Antibody Fv design against a Lysobacter DUF2188 protein

The target is a DUF2188 domain-containing protein from Lysobacter.

Target sequence: MRRVTFYAMQVGDHWEVACSQRGIEPQRHEDRARALAAAQEGAQGLWARERIATAVVVSEDDGGWHQAATYGDLLDF

Starting Fv, numbered sequentially along each chain: VH: EVQLQQSGPELVKPGASVKISCKASGYIDEFDVINWVKQSPEKSLEWIGEMETRYAPPTYNQNFKAKATLTVDQSSSTAYMQLKSLTSEDSAVYYCARSDEDTNDPRAGAMDVWGTGTTVTVSS VL: DIQMTQSPASLSASVGATVTITCRTSENVKGDIAWYQQRQGKSPQLLVYAADNLADGVPSRFSGSGSGTQYSLKINSLQSEDVARYYCQHIGADYTTFGGGTQLEIK

Predicted complex (target, then binder):
Amino acid sequence: MRRVTFYAMQVGDHWEVACSQRGIEPQRHEDRARALAAAQEGAQGLWARERIATAVVVSEDDGGWHQAATYGDLLDF
Amino acid sequence: EVQLQQSGPELVKPGASVKISCKASGYIDEFDVINWVKQSPEKSLEWIGEMETRYAPPTYNQNFKAKATLTVDQSSSTAYMQLKSLTSEDSAVYYCARSDEDTNDPRAGAMDVWGTGTTVTVSS
Amino acid sequence: DIQMTQSPASLSASVGATVTITCRTSENVKGDIAWYQQRQGKSPQLLVYAADNLADGVPSRFSGSGSGTQYSLKINSLQSEDVARYYCQHIGADYTTFGGGTQLEIK
């Protein structure tokens, strides 16, 4: 099963947490630290409850992304 | 309804690079993933990697990390794959293919739209 | 590292026959299997997703089944237009893998 990703991203003057699954509205947060903590809680919780592999990625000032956490299956091939 | 149009055939010399395009016509949303697949002359299929439309870093098959670079131009709805340091073993048909990332949908990860294919021939 | 063994490598059958193509996995893949048809000179097309769901527009004579480490694609009432190469796919968390393929011919 494909890994579920949580995105902590800057949107204008605030931060949002989005998910690679539909039906979860982006959650607004005042800053990066709160958005990151919420994304990690969501990703870790989904792994703990459902054994669905997850990851957290965080937007960077340069337009790139940083992988901040991974929960479950880490098989490379 | 989405269609994926790939760039035309490439005849290249050993050691060269090639950049293959995959242009989407129709609607692409933030849950779409563009995959790249190699089909050898022997008809085996190998997954090369994927690129999300959210621009998270691409995911690569480890066998292709030194060979392929995946990028997206959002303004033109075009995905690209660059293959470098070409050898005769890179002669193949290369496909782009769309999948859905949403694991609440049983279609997630299945490639429901395939590009037209790009034949790469590396001359000896 | 999921190993995929697709069998048979080639298959010949008469129009109207029923054929079965099998994909075995080295581990339990929990139904994360798709099936594709590729006619000569064409791109692959999705037939089945999540082991047993028929993709839109695919004729009902195609069906998928299986669980655990063994999955099958079945073609009932074989038609001449079913001449193609067939592949299974496993969808993993960080990668995807294809079976070796099965060439189907009409005899």
């Amino acid at each position: 099963m494909r890994r579920v990703t949580f995105y902590a991203m800057q949107v204008g003057d605030h931060w949002e947490v989005a998910c690679s699954q539909r039906g979860i509205e982006p959650q607004r947060h005042e800053d990066r630290a709160r958005a990151l903590a919420a994304a990690q809680e969501g990703a870790q919780g989904l792994w703990a409850r459902e054994r669905i592999a997850t990851a957290v990625v965080v937007s960077e000032d340069d337009g790139g992304w940083h992988q901040a956490a991974t929960y479950g299956d880490l098989l490379d091939f | 309804e989405v269609q994926l149009q790939q760039s035309g055939p490439e005849l290249v010399k050993p050691g060269a690079s090639v950049k293959i395009s995959c242009k989407a016509s129709g609607y692409i949303d933030e849950f779409d993933v563009i995959n790249w697949v190699k089909q050898s002359p022997e008809k085996s299929l190998e997954w090369i990697g994927e690129m999300e439309t959210r621009y998270a870093p691409p995911t690569y098959n480890q066998n292709f990390k030194a060979k392929a670079t995946l990028t997206v131009d959002q303004s033109s709805s075009t995905a690209y794959m660059q293959l470098k340091s070409l050898t005769s073993e890179d002669s193949a048909v290369y496909y782009c293919a769309r999948s859905d990332e949403d694991t609440n949908d049983p279609r997630a990860g299945a490639m429901d739209v395939w590009g037209t294919g790009t034949t790469v021939t590396v001359s000896s | 590292d999921i190993q995929m063994t697709q069998s048979p490598a080639s298959l010949s059958a008469s129009v109207g026959a029923t054929v079965t193509i099998t994909c075995r996995t080295s581990e339990n893949v929990k139904g994360d299997i798709a099936w594709y048809q590729q006619r000569q000179g064409k791109s692959p097309q999705l037939l089945v997703y999540a082991a047993d769901n028929l993709a839109d527009g695919v004729p009902s004579r195609f069906s998928g089944s299986g669980s655990g480490t063994q999955y099958s694609l079945k073609i009932n009432s074989l038609q001449s237009e079913d001449v193609a190469r067939y592949y299974c796919q496993h969808i993993g968390a960080d990668y995807t893998t294809f079976g070796g393929g099965t060439q189907l011919e009409i005899k």

None of these binders has been made or tested, and all structures and binding effects are predictions.

The first trial assesses heavy-chain R54S with light-chain Y95L, and the binder is predicted to fall far short of the starting design, which remains the reference. R54 in CDR-H2 lies against target Y7, and Y95 in CDR-L3 grazes target L75. Neither replacement keeps a steady contact. Some new contacts form nearby, but heavy-chain E50 loses its salt bridge to target R2, so the damage may extend beyond the swapped positions.

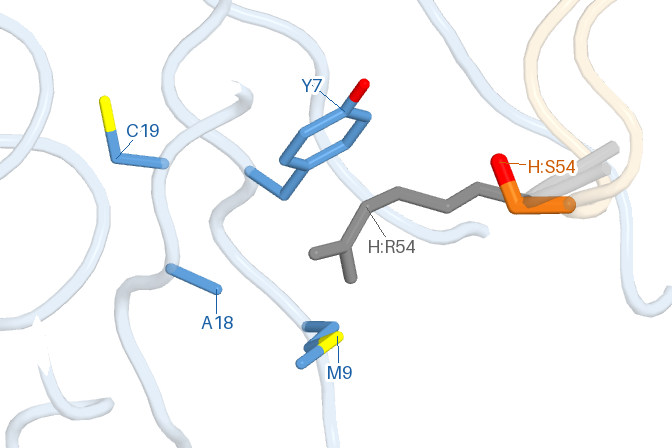
Heavy-chain R54S near target Y7, M9, A18 and C19, with the old side chain gray, the new one orange and target residues blue. The close-ups each come from a single predicted structure, whose polar contacts are dashed; a bond that most other predictions lack is treated as absent in the text.

Heavy-chain F31H/E52A is expected to strengthen the complex. F31 in CDR-H1 rests on the target's S20 to R22 loop. Histidine still covers S20 and R22 and adds a hydrogen bond to the S20 backbone, so a polar ring plausibly suits this polar loop. In CDR-H2, alanine gives up the hydrogen bond from E52 to target Y7. Either swap could be responsible for the gain, and both enter the reference.

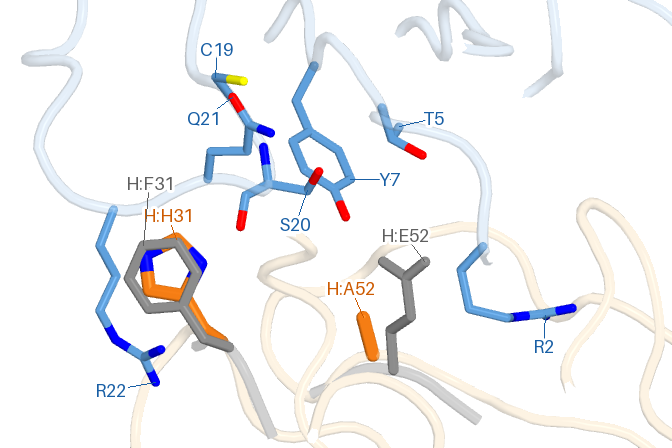
Heavy-chain F31H/E52A with target Y7, S20, Q21 and R22.

Heavy-chain E50L with light-chain G92L is likely a major setback. Leucine cannot replace the salt bridge from E50 to target R2. L92 gains contact with target M1 and L75, but the backbone hydrogen bond that G92 made to R2 goes, as do those from light-chain A93 to M1 and R2. Lost charge pairing and crowding at the target's N-terminus could both contribute. The reference stays.

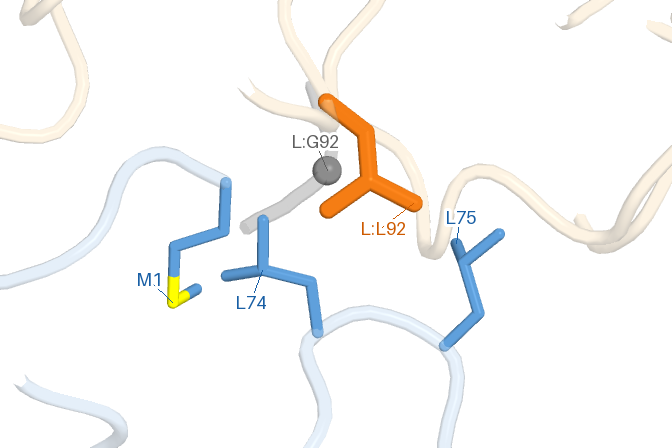
Light-chain G92L beside target M1, L74 and L75.

The next trial examines heavy-chain E50Q with light-chain I91N, and predicted binding is greatly diminished. Glutamine is about the size of glutamate but uncharged, and it makes no steady contact with target R2. N91 hydrogen bonds to R2, but gives up the backbone pairing of I91 with target M1, which also loses contact with heavy-chain T103 and light-chain D32. The new polar bonds seem a poor trade, and both swaps are dropped.

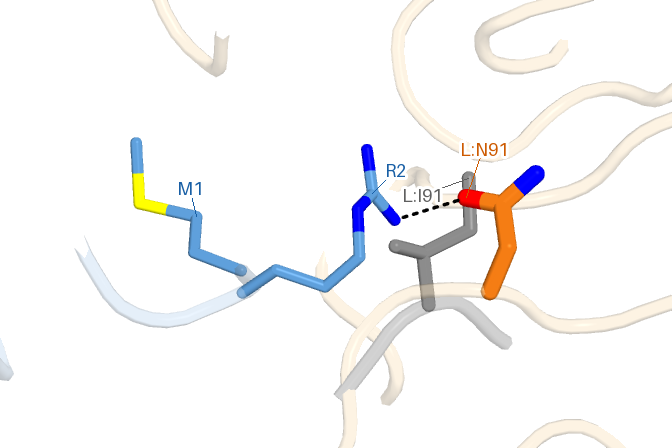
Light-chain I91N next to target M1 and R2.

With heavy-chain T103G, the modelled affinity falls. T103 in CDR-H3 sits against target M1 and R2 while hydrogen bonding to target Q21, linking two parts of the site. Glycine hardly reaches them, and neighboring D102 loses its salt bridge to target R22. Since this swap stands alone, it is good evidence that the small, branched, polar side chain is useful. Threonine stays.

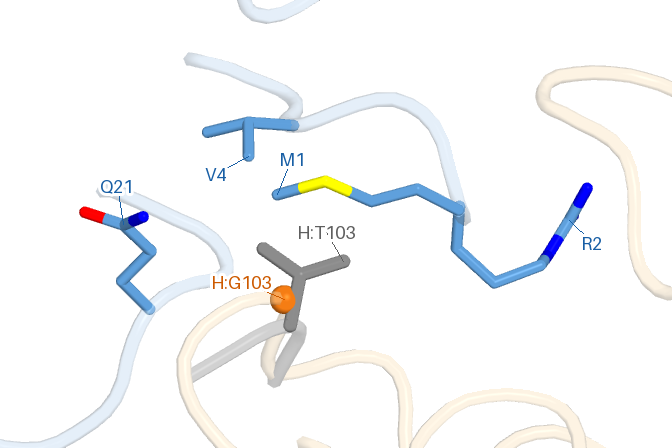
Heavy-chain T103G among target M1, R2, V4 and Q21.

Assessed on its own, heavy-chain A56L is predicted to underperform the reference. A56 in CDR-H2 only brushes target Y7 and W65, while leucine makes fuller contact with both. That would ordinarily look favorable, and the contacts do not explain the loss. Alanine is kept.

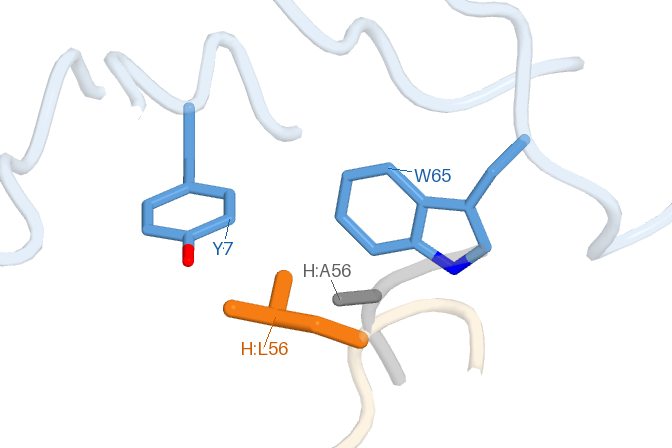
Heavy-chain A56L beside target Y7 and W65.

Heavy-chain E101W/D102E is expected to weaken the complex considerably. Tryptophan lies against target R2 and S20 but loses the hydrogen bond E101 makes to target Y7. D102 holds target R22 through a salt bridge and a hydrogen bond to its backbone, and glutamate keeps neither despite having the same charge. Heavy-chain H31 also loses its bond to S20. This loop seems to demand precise geometry, and the pair is discarded.

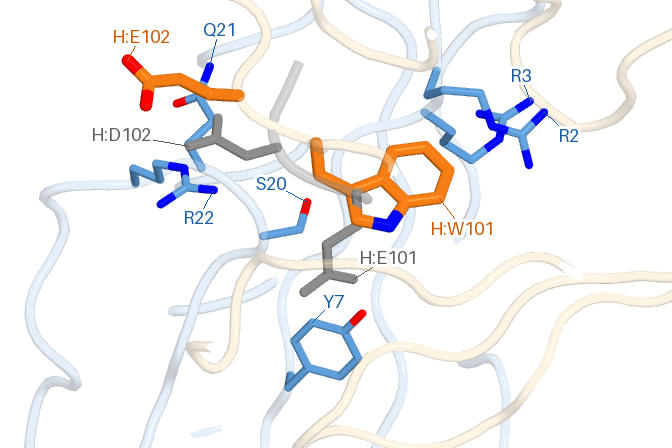
Heavy-chain E101W/D102E with target R2, Y7, S20, Q21 and R22.

Heavy-chain D102L with light-chain D94L is likely a large step backward. The swaps remove salt bridges to target R22 and R3, respectively, and the binder is modelled in a different pose. There, L94 lies against target V57 and W65, while L102 only skims target R2. The acids probably help set the binder's orientation, and both are retained.

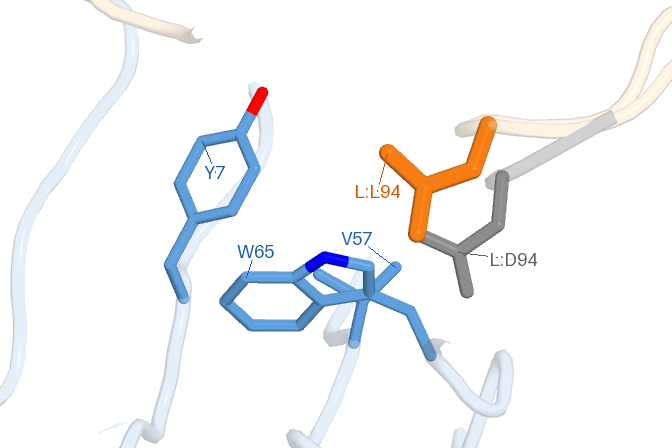
Light-chain D94L near target Y7, V57 and W65, with the old binder superimposed on the new pose.

Here heavy-chain T103F is examined with light-chain D94Y, and predicted binding is diminished. The pose shifts. F103 meets target R2, R3, V4 and I52 but cannot make threonine's hydrogen bond to Q21. Y94 trades the salt bridge to target R3 for contacts with R3, T70, D73 and the T54 backbone. Heavy-chain E50 switches from target R2 to R3, and light-chain D32 lets go of target M1. The larger rings appear to displace a better arrangement, so the reference stands.

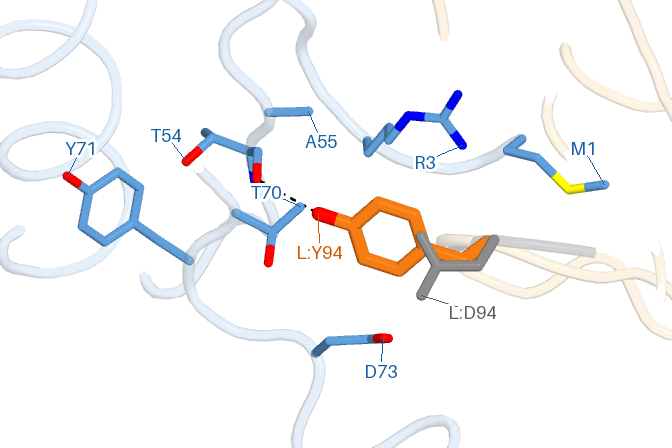
Light-chain D94Y with target R3, T54, T70 and D73.

When the binder carries heavy-chain R54Y and light-chain G92S, its computed affinity drops. R54 has only a marginal contact with target W65 in this reference, and tyrosine finds no steady partner. With serine at 92, the backbone hydrogen bonds from light-chain residues 92 and 93 to target R2 disappear, as they did with leucine. This stretch of CDR-L3 may need glycine, though neither replacement was tried alone. Neither swap is kept.

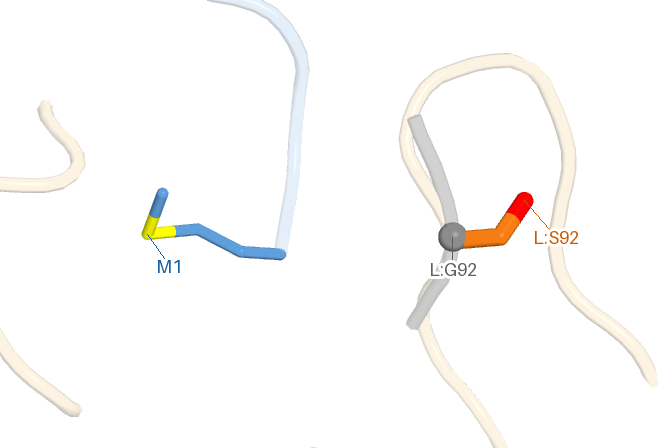
Light-chain G92S beside target M1.

Assessed together, heavy-chain H31D and light-chain Y95D are predicted to do far worse than the reference. D31 gains a salt bridge to target R22 but loses histidine's hydrogen bond and close fit to S20. D95 gives up tyrosine's contact with target L75 and makes a backbone hydrogen bond to target R2. Adding acids near the target's arginines is apparently not enough to offset losing the rings, and the pair is rejected.

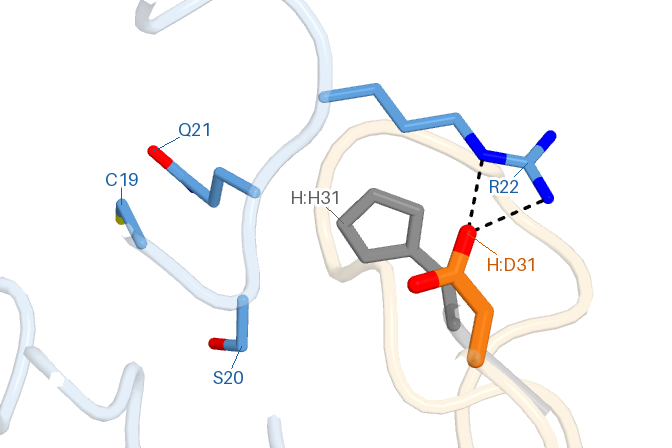
Heavy-chain H31D against target S20, Q21 and R22.

Heavy-chain D100Y is expected to leave the complex much weaker. D100 in CDR-H3 forms a salt bridge with target R22, whereas tyrosine makes no steady contact. Light-chain A93 also loses a backbone hydrogen bond to target R2. The cause could be the missing charge, the added bulk or both. The reference is unchanged.

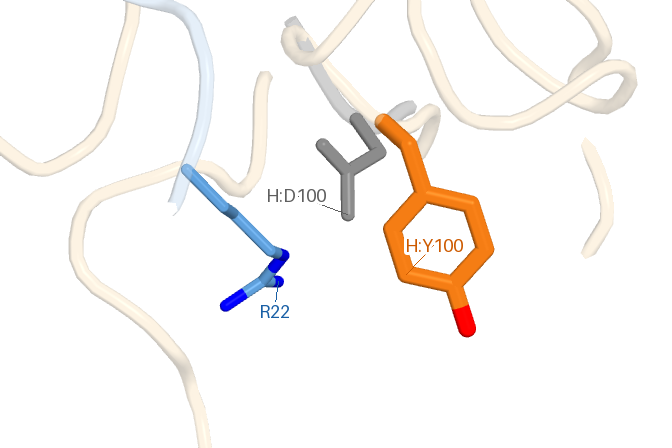
Heavy-chain D100Y near target R22.

Heavy-chain P57Y/D100S is likely an improvement. P57 in CDR-H2 touches target V57 and W65, and tyrosine extends that contact to Y7, a sensible match for aromatic and hydrophobic strand residues. Serine loses the salt bridge to target R22, while heavy-chain N104 gains a hydrogen bond to the R22 backbone and T103 reaches target V4. That salt bridge is therefore dispensable here: either bulk was the trouble with D100Y, or Y57 outweighs the loss. The pair joins the reference.

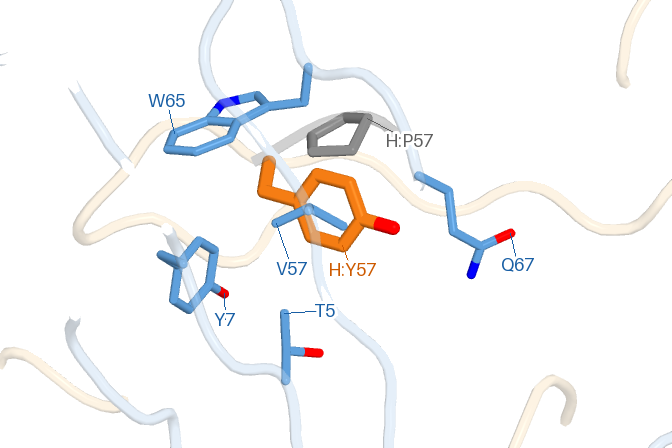
Heavy-chain P57Y with target T5, Y7, V57 and W65.

This trial examines heavy-chain E101T with light-chain E27F, and predicted binding is about the same. Threonine replaces glutamate's contact with target S20 by a hydrogen bond to its backbone. In CDR-L1, a faint contact with target L75 becomes an equally faint one with F77, and light-chain I2 loses touch with L75. Both swaps may be neutral, or they may cancel. They are not carried forward.

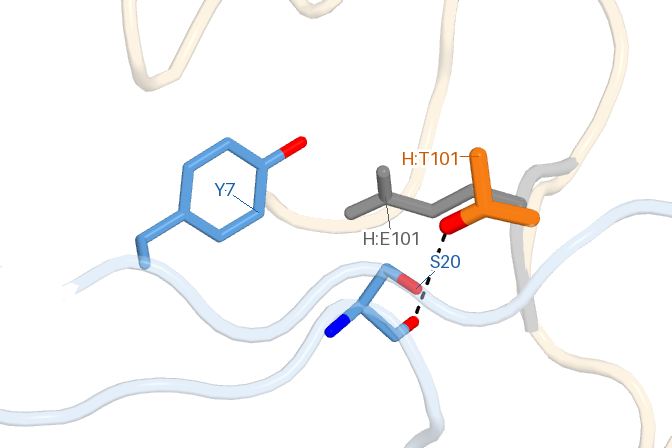
Heavy-chain E101T near target Y7 and S20.

With heavy-chain Y57H and light-chain Y95P, the modelled affinity falls sharply. Histidine still touches target Y7, V57 and W65, but heavy-chain Y55 loses its backbone hydrogen bond to W65. P95 makes no steady contact, where tyrosine brushed target R2 and L75, and light-chain A93 loses its backbone pairing with target M1 and R3. Proline may distort CDR-L3, although its effect cannot be separated from histidine's. Both tyrosines stay.

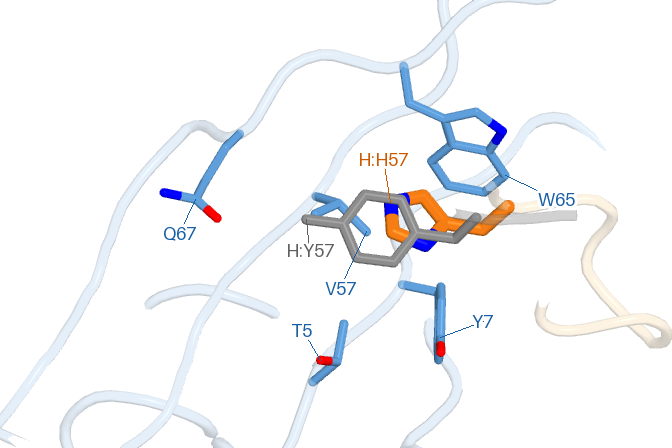
Heavy-chain Y57H with target T5, Y7, V57 and W65.

Assessed alone, heavy-chain R107T is predicted to outperform the reference. Neither residue at this CDR-H3 position makes steady contact with the target, and heavy-chain N104 even loses its bond to the target R22 backbone, so contacts do not account for the gain. Removing a positive charge may ease repulsion from the target's arginines, or the loop may settle differently. The swap is kept.

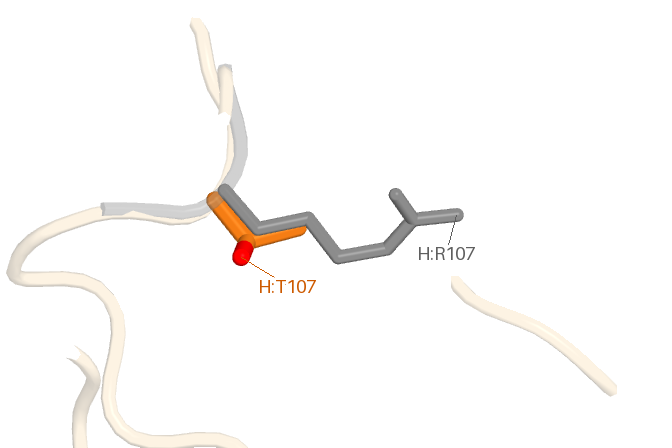
Heavy-chain R107T, with no target residue close enough to be drawn.

The best design carries heavy-chain F31H/E52A/P57Y/D100S/R107T with the original light chain. It is predicted to bind far better than the start, with a confidently modelled interface.

Final sequence: VH: EVQLQQSGPELVKPGASVKISCKASGYIDEHDVINWVKQSPEKSLEWIGEMATRYAYPTYNQNFKAKATLTVDQSSSTAYMQLKSLTSEDSAVYYCARSSEDTNDPTAGAMDVWGTGTTVTVSS VL: DIQMTQSPASLSASVGATVTITCRTSENVKGDIAWYQQRQGKSPQLLVYAADNLADGVPSRFSGSGSGTQYSLKINSLQSEDVARYYCQHIGADYTTFGGGTQLEIK

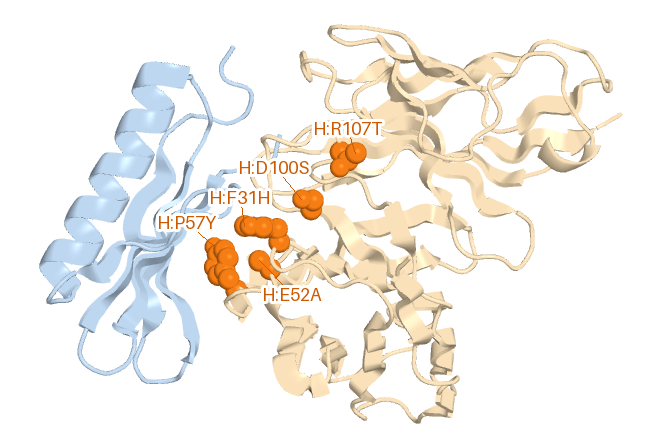
The final complex, with the target pale blue, the binder pale orange and side chains that differ from the start as orange spheres.

At the target's N-terminus, the predictions favor well-placed acids and an undisturbed CDR-L3 backbone. Heavy-chain E50 pairs with target R2, and light-chain D94 with target R3. Light-chain D32, I91 and A93 hold target M1, with glycine at 92 and tyrosine at 95 best left alone. Much of this evidence comes from paired swaps, so individual contributions are uncertain.

At the target's S20 to R22 loop, the predictions favor polar side chains of the right reach: heavy-chain histidine at 31, aspartate at 29 and 102, and threonine at 103. Serine is acceptable at 100, and threonine is preferred to arginine at 107. On the strand surface around target Y7, V57 and W65, they favor heavy-chain tyrosines at 55 and 57, with alanine between them.

The predictions argue against neutralizing the acids at heavy-chain 50 and 102 or light-chain 94, putting large aromatics at heavy-chain 100, 101 or 103, and disrupting backbone hydrogen bonds to the target's N-terminus for the sake of a new side-chain contact.